Scientist: A helical glutamine sits amid the site this antibody Fv faces on the exodeoxyribonuclease 7 small subunit from Chloroflexota.

The target is: MATQALDNLTFEEAYAQLETIVGKLEGSNLALDESLALFEQGQALAAYCQKLLEGAELRVTQLTGDTSGFQALDE

The starting design is: VH: EVQLVESGGGLVQPGGSLRLSCAASGFTFSDYDMNWVRQAPGKGLEWVSWINKSGGATYYADSVKGRFTISRDNAKNSLSLQMNSLRDEDTAVYYCARLDLSRPYGDGYVWGQGTTVTVSS VL: DIQMTQSPSSVSASVGDRVTITCRASQGILSFLAWYQQKPGKAPKFLIYAASNLASGVPSRFSGSGSGTDFTLTISSLQPEDFATYYCLQDYFGPLTFGGGTKVEIK

Co-folded model of the target and the binder:
Amino acid sequence: MATQALDNLTFEEAYAQLETIVGKLEGSNLALDESLALFEQGQALAAYCQKLLEGAELRVTQLTGDTSGFQALDE
Amino acid sequence: EVQLVESGGGLVQPGGSLRLSCAASGFTFSDYDMNWVRQAPGKGLEWVSWINKSGGATYYADSVKGRFTISRDNAKNSLSLQMNSLRDEDTAVYYCARLDLSRPYGDGYVWGQGTTVTVSS
Amino acid sequence: DIQMTQSPSSVSASVGDRVTITCRASQGILSFLAWYQQKPGKAPKFLIYAASNLASGVPSRFSGSGSGTDFTLTISSLQPEDFATYYCLQDYFGPLTFGGGTKVEIK
């Protein structure tokens, strides 16, 4: 019902909205229907963030070339 | 005592730049998202920008996007707003604000006293 | 963006009167609405959070109600120190947005 359009948000903007929703769910005394509406919004934002992150991973793989036979040091 | 104190306002010509600062005290600054809000002379309040507690995420009003940059230094309890390419319509009192509706207990909302920015030839 | 429409733009009232100010959101914002008071030359002062909860130190003559799109701030018995402009603010989604303000004048 109250799910907002996400198409124009950057990853950073979408993640910021998700953090706000988590804070509301953790810190507020909410009616059940309000909690459900926020949870649904949060799920939509999380899915959107995951989609953007998967796109970024693909671009990093393309920029770093062939990784077969290569072990990366993590940080 | 929770306090926010803005500084850095002044008179500047169109196209110029200013950097606003906000000193926070009396609370754990790094636990809170922060905002800049402005009020043009004789007008209502207008939200300008937001930054999350870690500084990893930012959000801007369309009217300032691309010209203003919000930042924070949690080690110094400091919030900043870099304002570039200033225009006449940016003339306002600028407030540093902690605006967190998810904190329902009494002291979740704090405003500074404001710093005045005047953009004029 | 969620637009907040506030009415009336001003009201004149006497000490002791009941004053009601309304705020309407362009879309549902659940109960994520705050009310602020601002006196001339001063920073805004927080009054009400989550539509109906009184902020610490705010006199009990202030109250808020509503959810969804329609919200009210009520001052049950106006006092001389209540002369100010009152704003609503939503923090449900997207950029924070404020109502246009309501100036309360004491006759």

Colleague: Structures and effects alike come from computation, not experiment. Numbering is sequential along each chain; H: and L: mark heavy and light chains, and unprefixed residues are the target's. Each candidate modifies the incumbent, the best design so far.

Scientist: What about H:W50F, L:L30R and L:Y92L? H:Trp50 touches Ala16, L:Leu30 meets Glu34, Ala37 and Leu38, and L:Tyr92 also meets Leu38.

Colleague: That ranks far worse. No reliable placement emerges, so contacts cannot explain why.

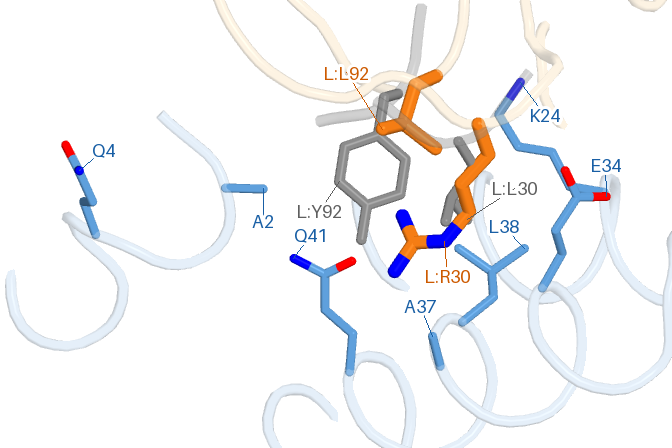
L:L30R and L:Y92L near Glu34, Ala37 and Leu38, with old side chains gray, new ones orange and target residues blue. Only one of the repeated predictions is pictured each time, with dashes for its possible hydrogen bonds; the description keeps to bonds found in a majority of the models.

Scientist: And H:S102M, L:L30I and L:D91N? Besides that leucine's contacts, H:Ser102 grazes the Gly27 region, and L:Asp91 has a backbone hydrogen bond with Lys24.

Colleague: The predicted effect is negative. The pose is again uncertain, and no single substitution can be blamed.

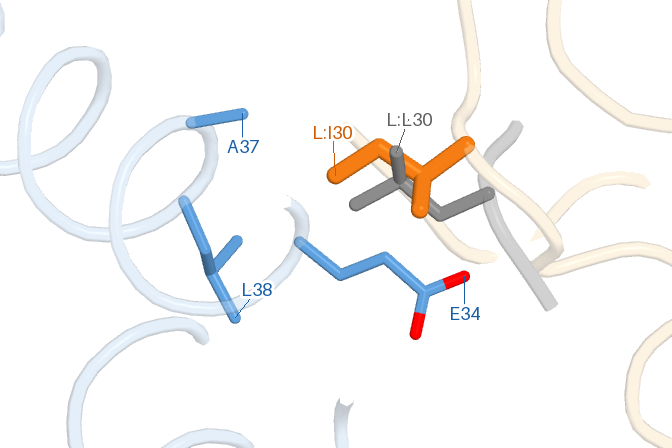
L:L30I beside Glu34, Ala37 and Leu38.

Scientist: Take H:D33N and H:N52S. H:Asp33 lacks steady contacts; H:Asn52 hydrogen-bonds to Glu19.

Colleague: It ranks about the same, so the incumbent stays. Serine keeps the bond and H:Asn33 remains unengaged, which may explain the tie.

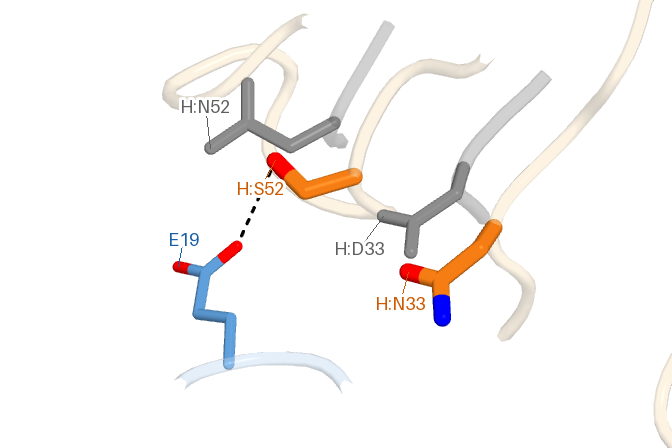
H:N52S and H:D33N with Glu19.

Scientist: How about H:P104D and L:G94V? H:Pro104 rests on Gly27; L:Gly94 has a backbone hydrogen bond with Gln17.

Colleague: This ranks better, and both carry forward. The aspartate lets go of Gly27, but valine keeps the bond and packs against Ala16, Gln17 and Thr20. Covering helix surface that glycine leaves open probably helps, though the substitutions aren't separated.

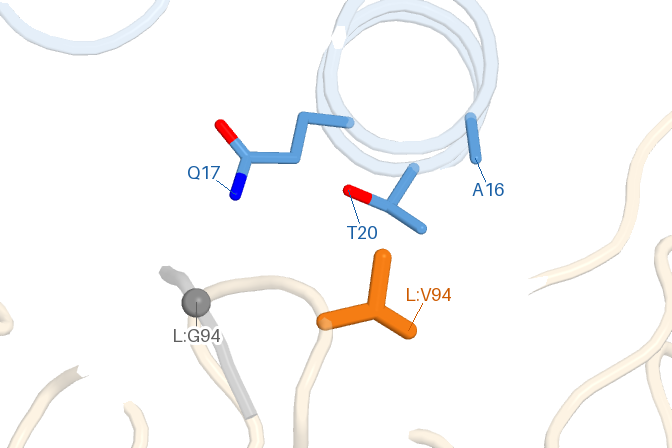
L:G94V beside Ala16, Gln17 and Thr20.

Scientist: Consider H:Y59V, H:L101E and L:F93S. H:Tyr59 lies against Glu13 and Ala16, H:Leu101 brushes Ser28, and L:Phe93 contacts Gln17.

Colleague: The candidate ranks worse. Serine still touches Gln17, but valine hardly reaches Ala16 and glutamate finds no partner. Removing two rings plausibly buries less surface.

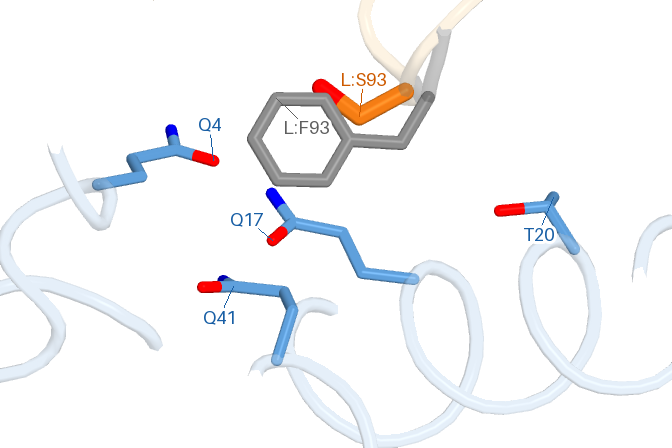
L:F93S among Gln4, Gln17, Thr20 and Gln41.

Scientist: What of H:N52S, L:V94T and L:P95R? H:Asn52 bonds to Glu19, L:Val94 covers Ala16, Gln17 and Thr20, and L:Pro95 skims Gln17.

Colleague: Their predicted effect is negative. Threonine trades packing for hydrogen bonds, serine only grazes Glu19, and arginine holds nothing steadily. The new bonds may not repay stripping water from threonine's hydroxyl.

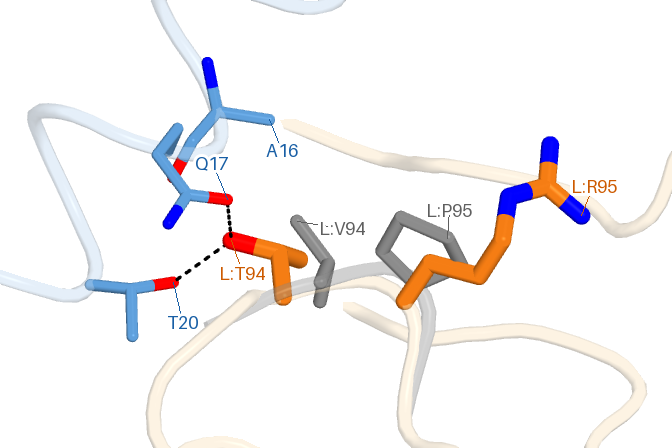
L:V94T and L:P95R near Ala16, Gln17 and Thr20.

Scientist: And H:S54N with L:V94L? H:Ser54 has no lasting contact; the valine covers that same patch.

Colleague: The predicted effect is positive, giving a new incumbent. Leucine retains valine's contacts, while H:Tyr59 gains Gln17 and L:Phe93 gains Leu45. With H:Asn54 unengaged, a snugger fit around leucine seems the likelier cause.

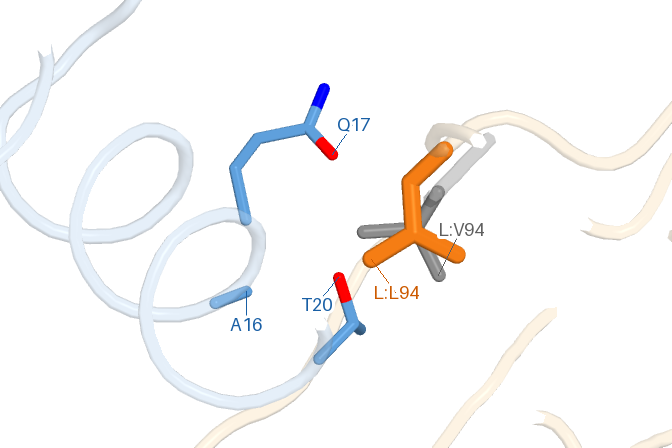
L:V94L against Ala16, Gln17 and Thr20.

Scientist: What about H:W50I and L:S31P? H:Trp50 spans Ala16 and Thr20; L:Ser31 hydrogen-bonds to Glu34.

Colleague: That ranks worse. Isoleucine loses the tryptophan's contacts, and proline touches Leu30 and Glu34 without those bonds. Shorter reach and proline's lack of hydrogen-bond donors could both matter.

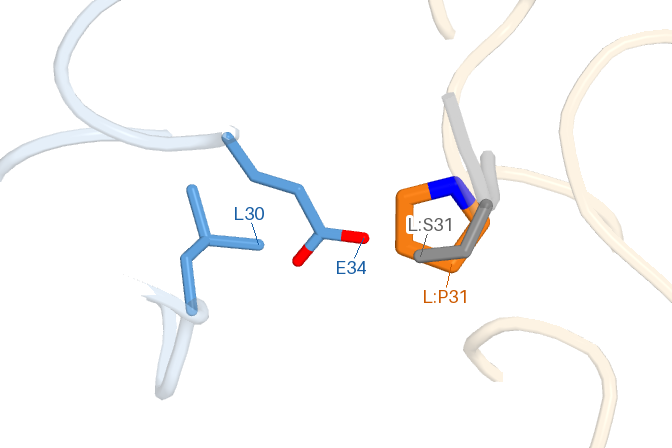
L:S31P beside the target's Leu30 and Glu34.

Scientist: Suppose H:W50I, at that Ala16 and Thr20 contact, accompanies L:L30S instead. L:Leu30 currently meets Glu34 and Ala37.

Colleague: It also ranks worse. Isoleucine again falls short, and serine merely brushes Leu30 and Glu34, suggesting lost nonpolar packing on both chains.

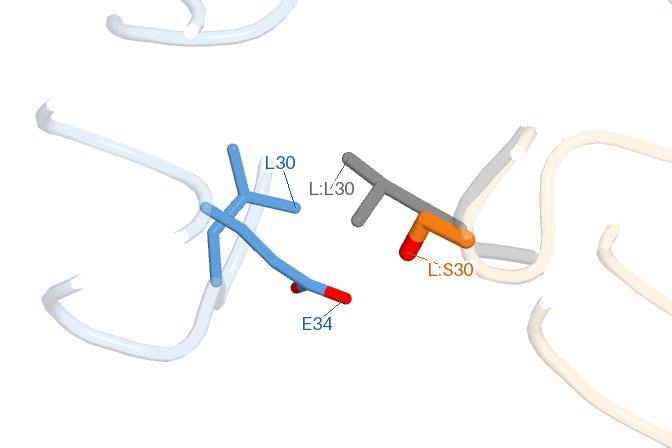
L:L30S near the target's Leu30 and Glu34, with the old binder overlaid on the new pose.

Scientist: How do L:F93S and L:L94Y fare? L:Phe93 touches Gln4, Gln17 and Leu45; L:Leu94 covers Ala16, Gln17 and Thr20.

Colleague: The predicted effect is strongly negative. Serine disengages, while tyrosine keeps only Thr20 and loses the backbone bond with Gln17. Its ring may be too bulky for this patch.

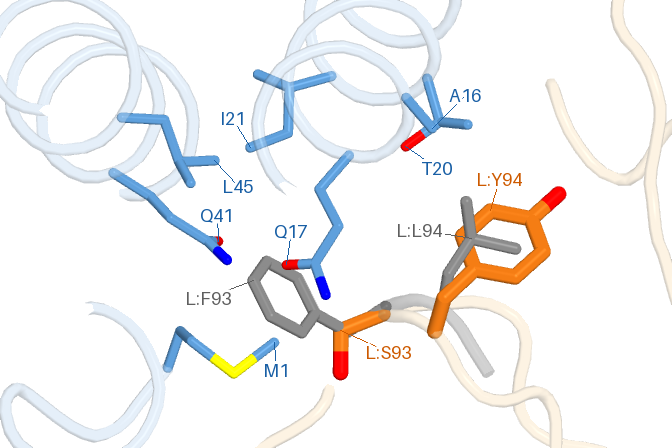
L:F93S and L:L94Y around Ala16, Gln17, Thr20 and Leu45.

Scientist: Take H:Y59H, H:L101D and H:S102Q. H:Tyr59 spans Glu13, Ala16 and Gln17; the other two lightly touch the Lys24 region.

Colleague: Together they rank worse. Histidine retains only Glu13, aspartate has no steady partner, and glutamine skims Gly27. The smaller ring probably covers less helix.

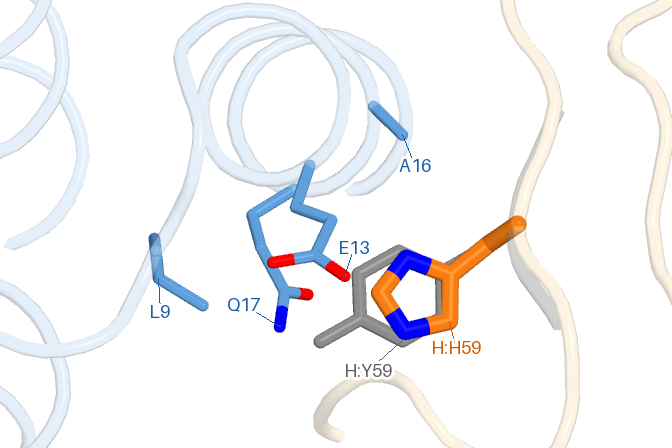
H:Y59H with Leu9, Glu13, Ala16 and Gln17.

Scientist: And H:Y109D with L:L94T? H:Tyr109 makes no stable target contact; L:Leu94 sits on its helical patch.

Colleague: Here the predicted effect is negative. Aspartate stays unengaged, and threonine keeps only the backbone bond with Gln17. That fits a preference for nonpolar packing, although neither threonine candidate isolates it.

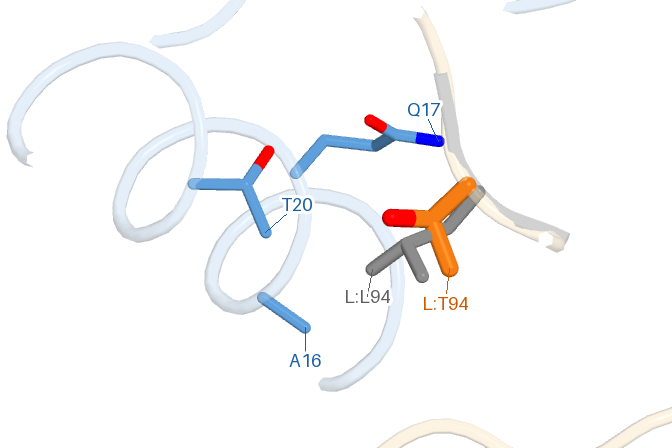
L:L94T beside Ala16, Gln17 and Thr20.

Scientist: Consider H:Y105P, L:D91E and L:F93W. H:Tyr105 lacks steady contacts, L:Asp91 has its backbone bond with Lys24, and L:Phe93 meets Gln4, Gln17 and Leu45.

Colleague: This ranks better, and all three join the incumbent. Proline remains unengaged, glutamate preserves the bond, and tryptophan adds Leu6 and Gln41. Its broader ring plausibly helps, though the others may contribute.

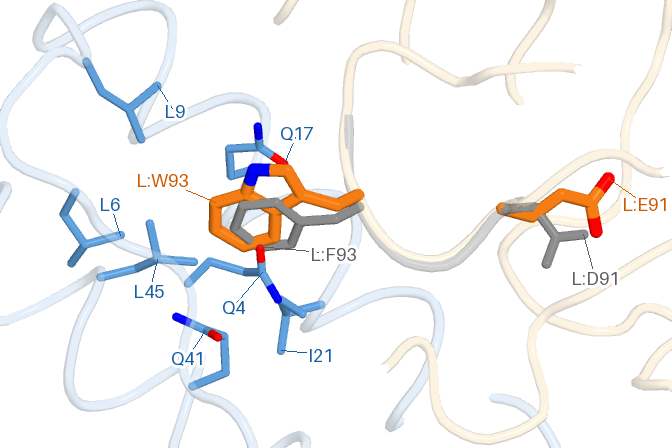
L:F93W and L:D91E with Gln4, Leu6, Gln17, Gln41 and Leu45.

Scientist: What of H:Y59H with L:Y92D? H:Tyr59 still spans Glu13, Ala16 and Gln17; L:Tyr92 rests on Leu38 and has a backbone bond with Lys24.

Colleague: The pair ranks worse. Histidine keeps just Glu13, aspartate keeps the bond but loses Leu38, and H:Arg103 loses its salt bridge with Glu34. Reduced aromatic coverage is a likely factor.

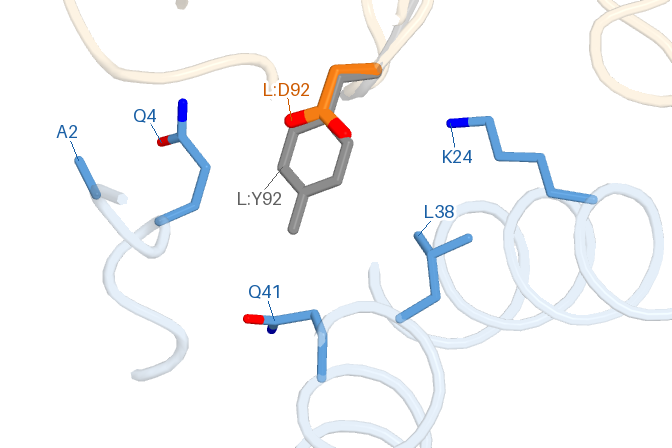
L:Y92D near Lys24, Leu38 and Gln41.

Scientist: And H:A57R with L:S31T? H:Ala57 nestles against Tyr15 and Ala16; L:Ser31 bonds to Glu34.

Colleague: That ranks far worse, with no dependable pose. Arginine might crowd the helix, but there are no contacts to confirm it.

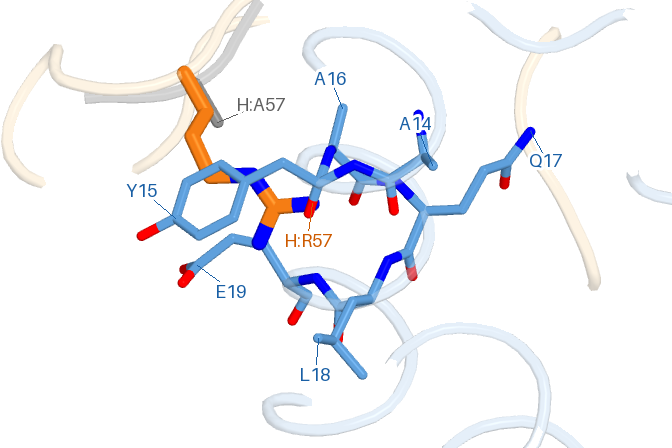
H:A57R near Tyr15, Ala16 and Glu19, with the variant overlaid on the earlier pose.

Scientist: Which design leads overall?

Colleague: The one carrying H:S54N, H:P104D, H:Y105P, L:D91E, L:F93W and L:G94L. It ranks far better than the start, with a confidently predicted interface.

Its sequence is: VH: EVQLVESGGGLVQPGGSLRLSCAASGFTFSDYDMNWVRQAPGKGLEWVSWINKNGGATYYADSVKGRFTISRDNAKNSLSLQMNSLRDEDTAVYYCARLDLSRDPGDGYVWGQGTTVTVSS VL: DIQMTQSPSSVSASVGDRVTITCRASQGILSFLAWYQQKPGKAPKFLIYAASNLASGVPSRFSGSGSGTDFTLTISSLQPEDFATYYCLQEYWLPLTFGGGTKVEIK

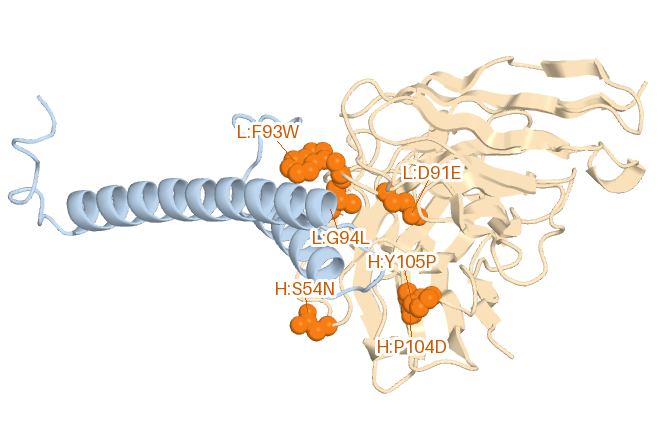
The final complex, with the target pale blue, the binder pale orange and side chains differing from the start as orange spheres.

Scientist: So what does this target want?

Colleague: The predictions favor packing around Gln17: a medium aliphatic side chain, L:Leu94, over Ala16 and Thr20, and a broad aromatic, L:Trp93, reaching Leu6 and Leu45. They favor keeping the large rings of H:Trp50 and H:Tyr59 on that helix, beside small H:Ala57, with L:Leu30, L:Phe32 and L:Tyr92 covering Leu38.

Polar partners complete the modelled interface: H:Lys65 for Glu13, H:Asn52 for Glu19, L:Ser31 and H:Arg103 for Glu34, and backbone bonds with Gln17 and Lys24. Because substitutions come in groups, individual preferences remain inferences. Still, the predictions discourage shrinking the contacting aromatics, replacing L:Leu94 with threonine or tyrosine, making L:Leu30 polar, or enlarging H:Ala57 to arginine.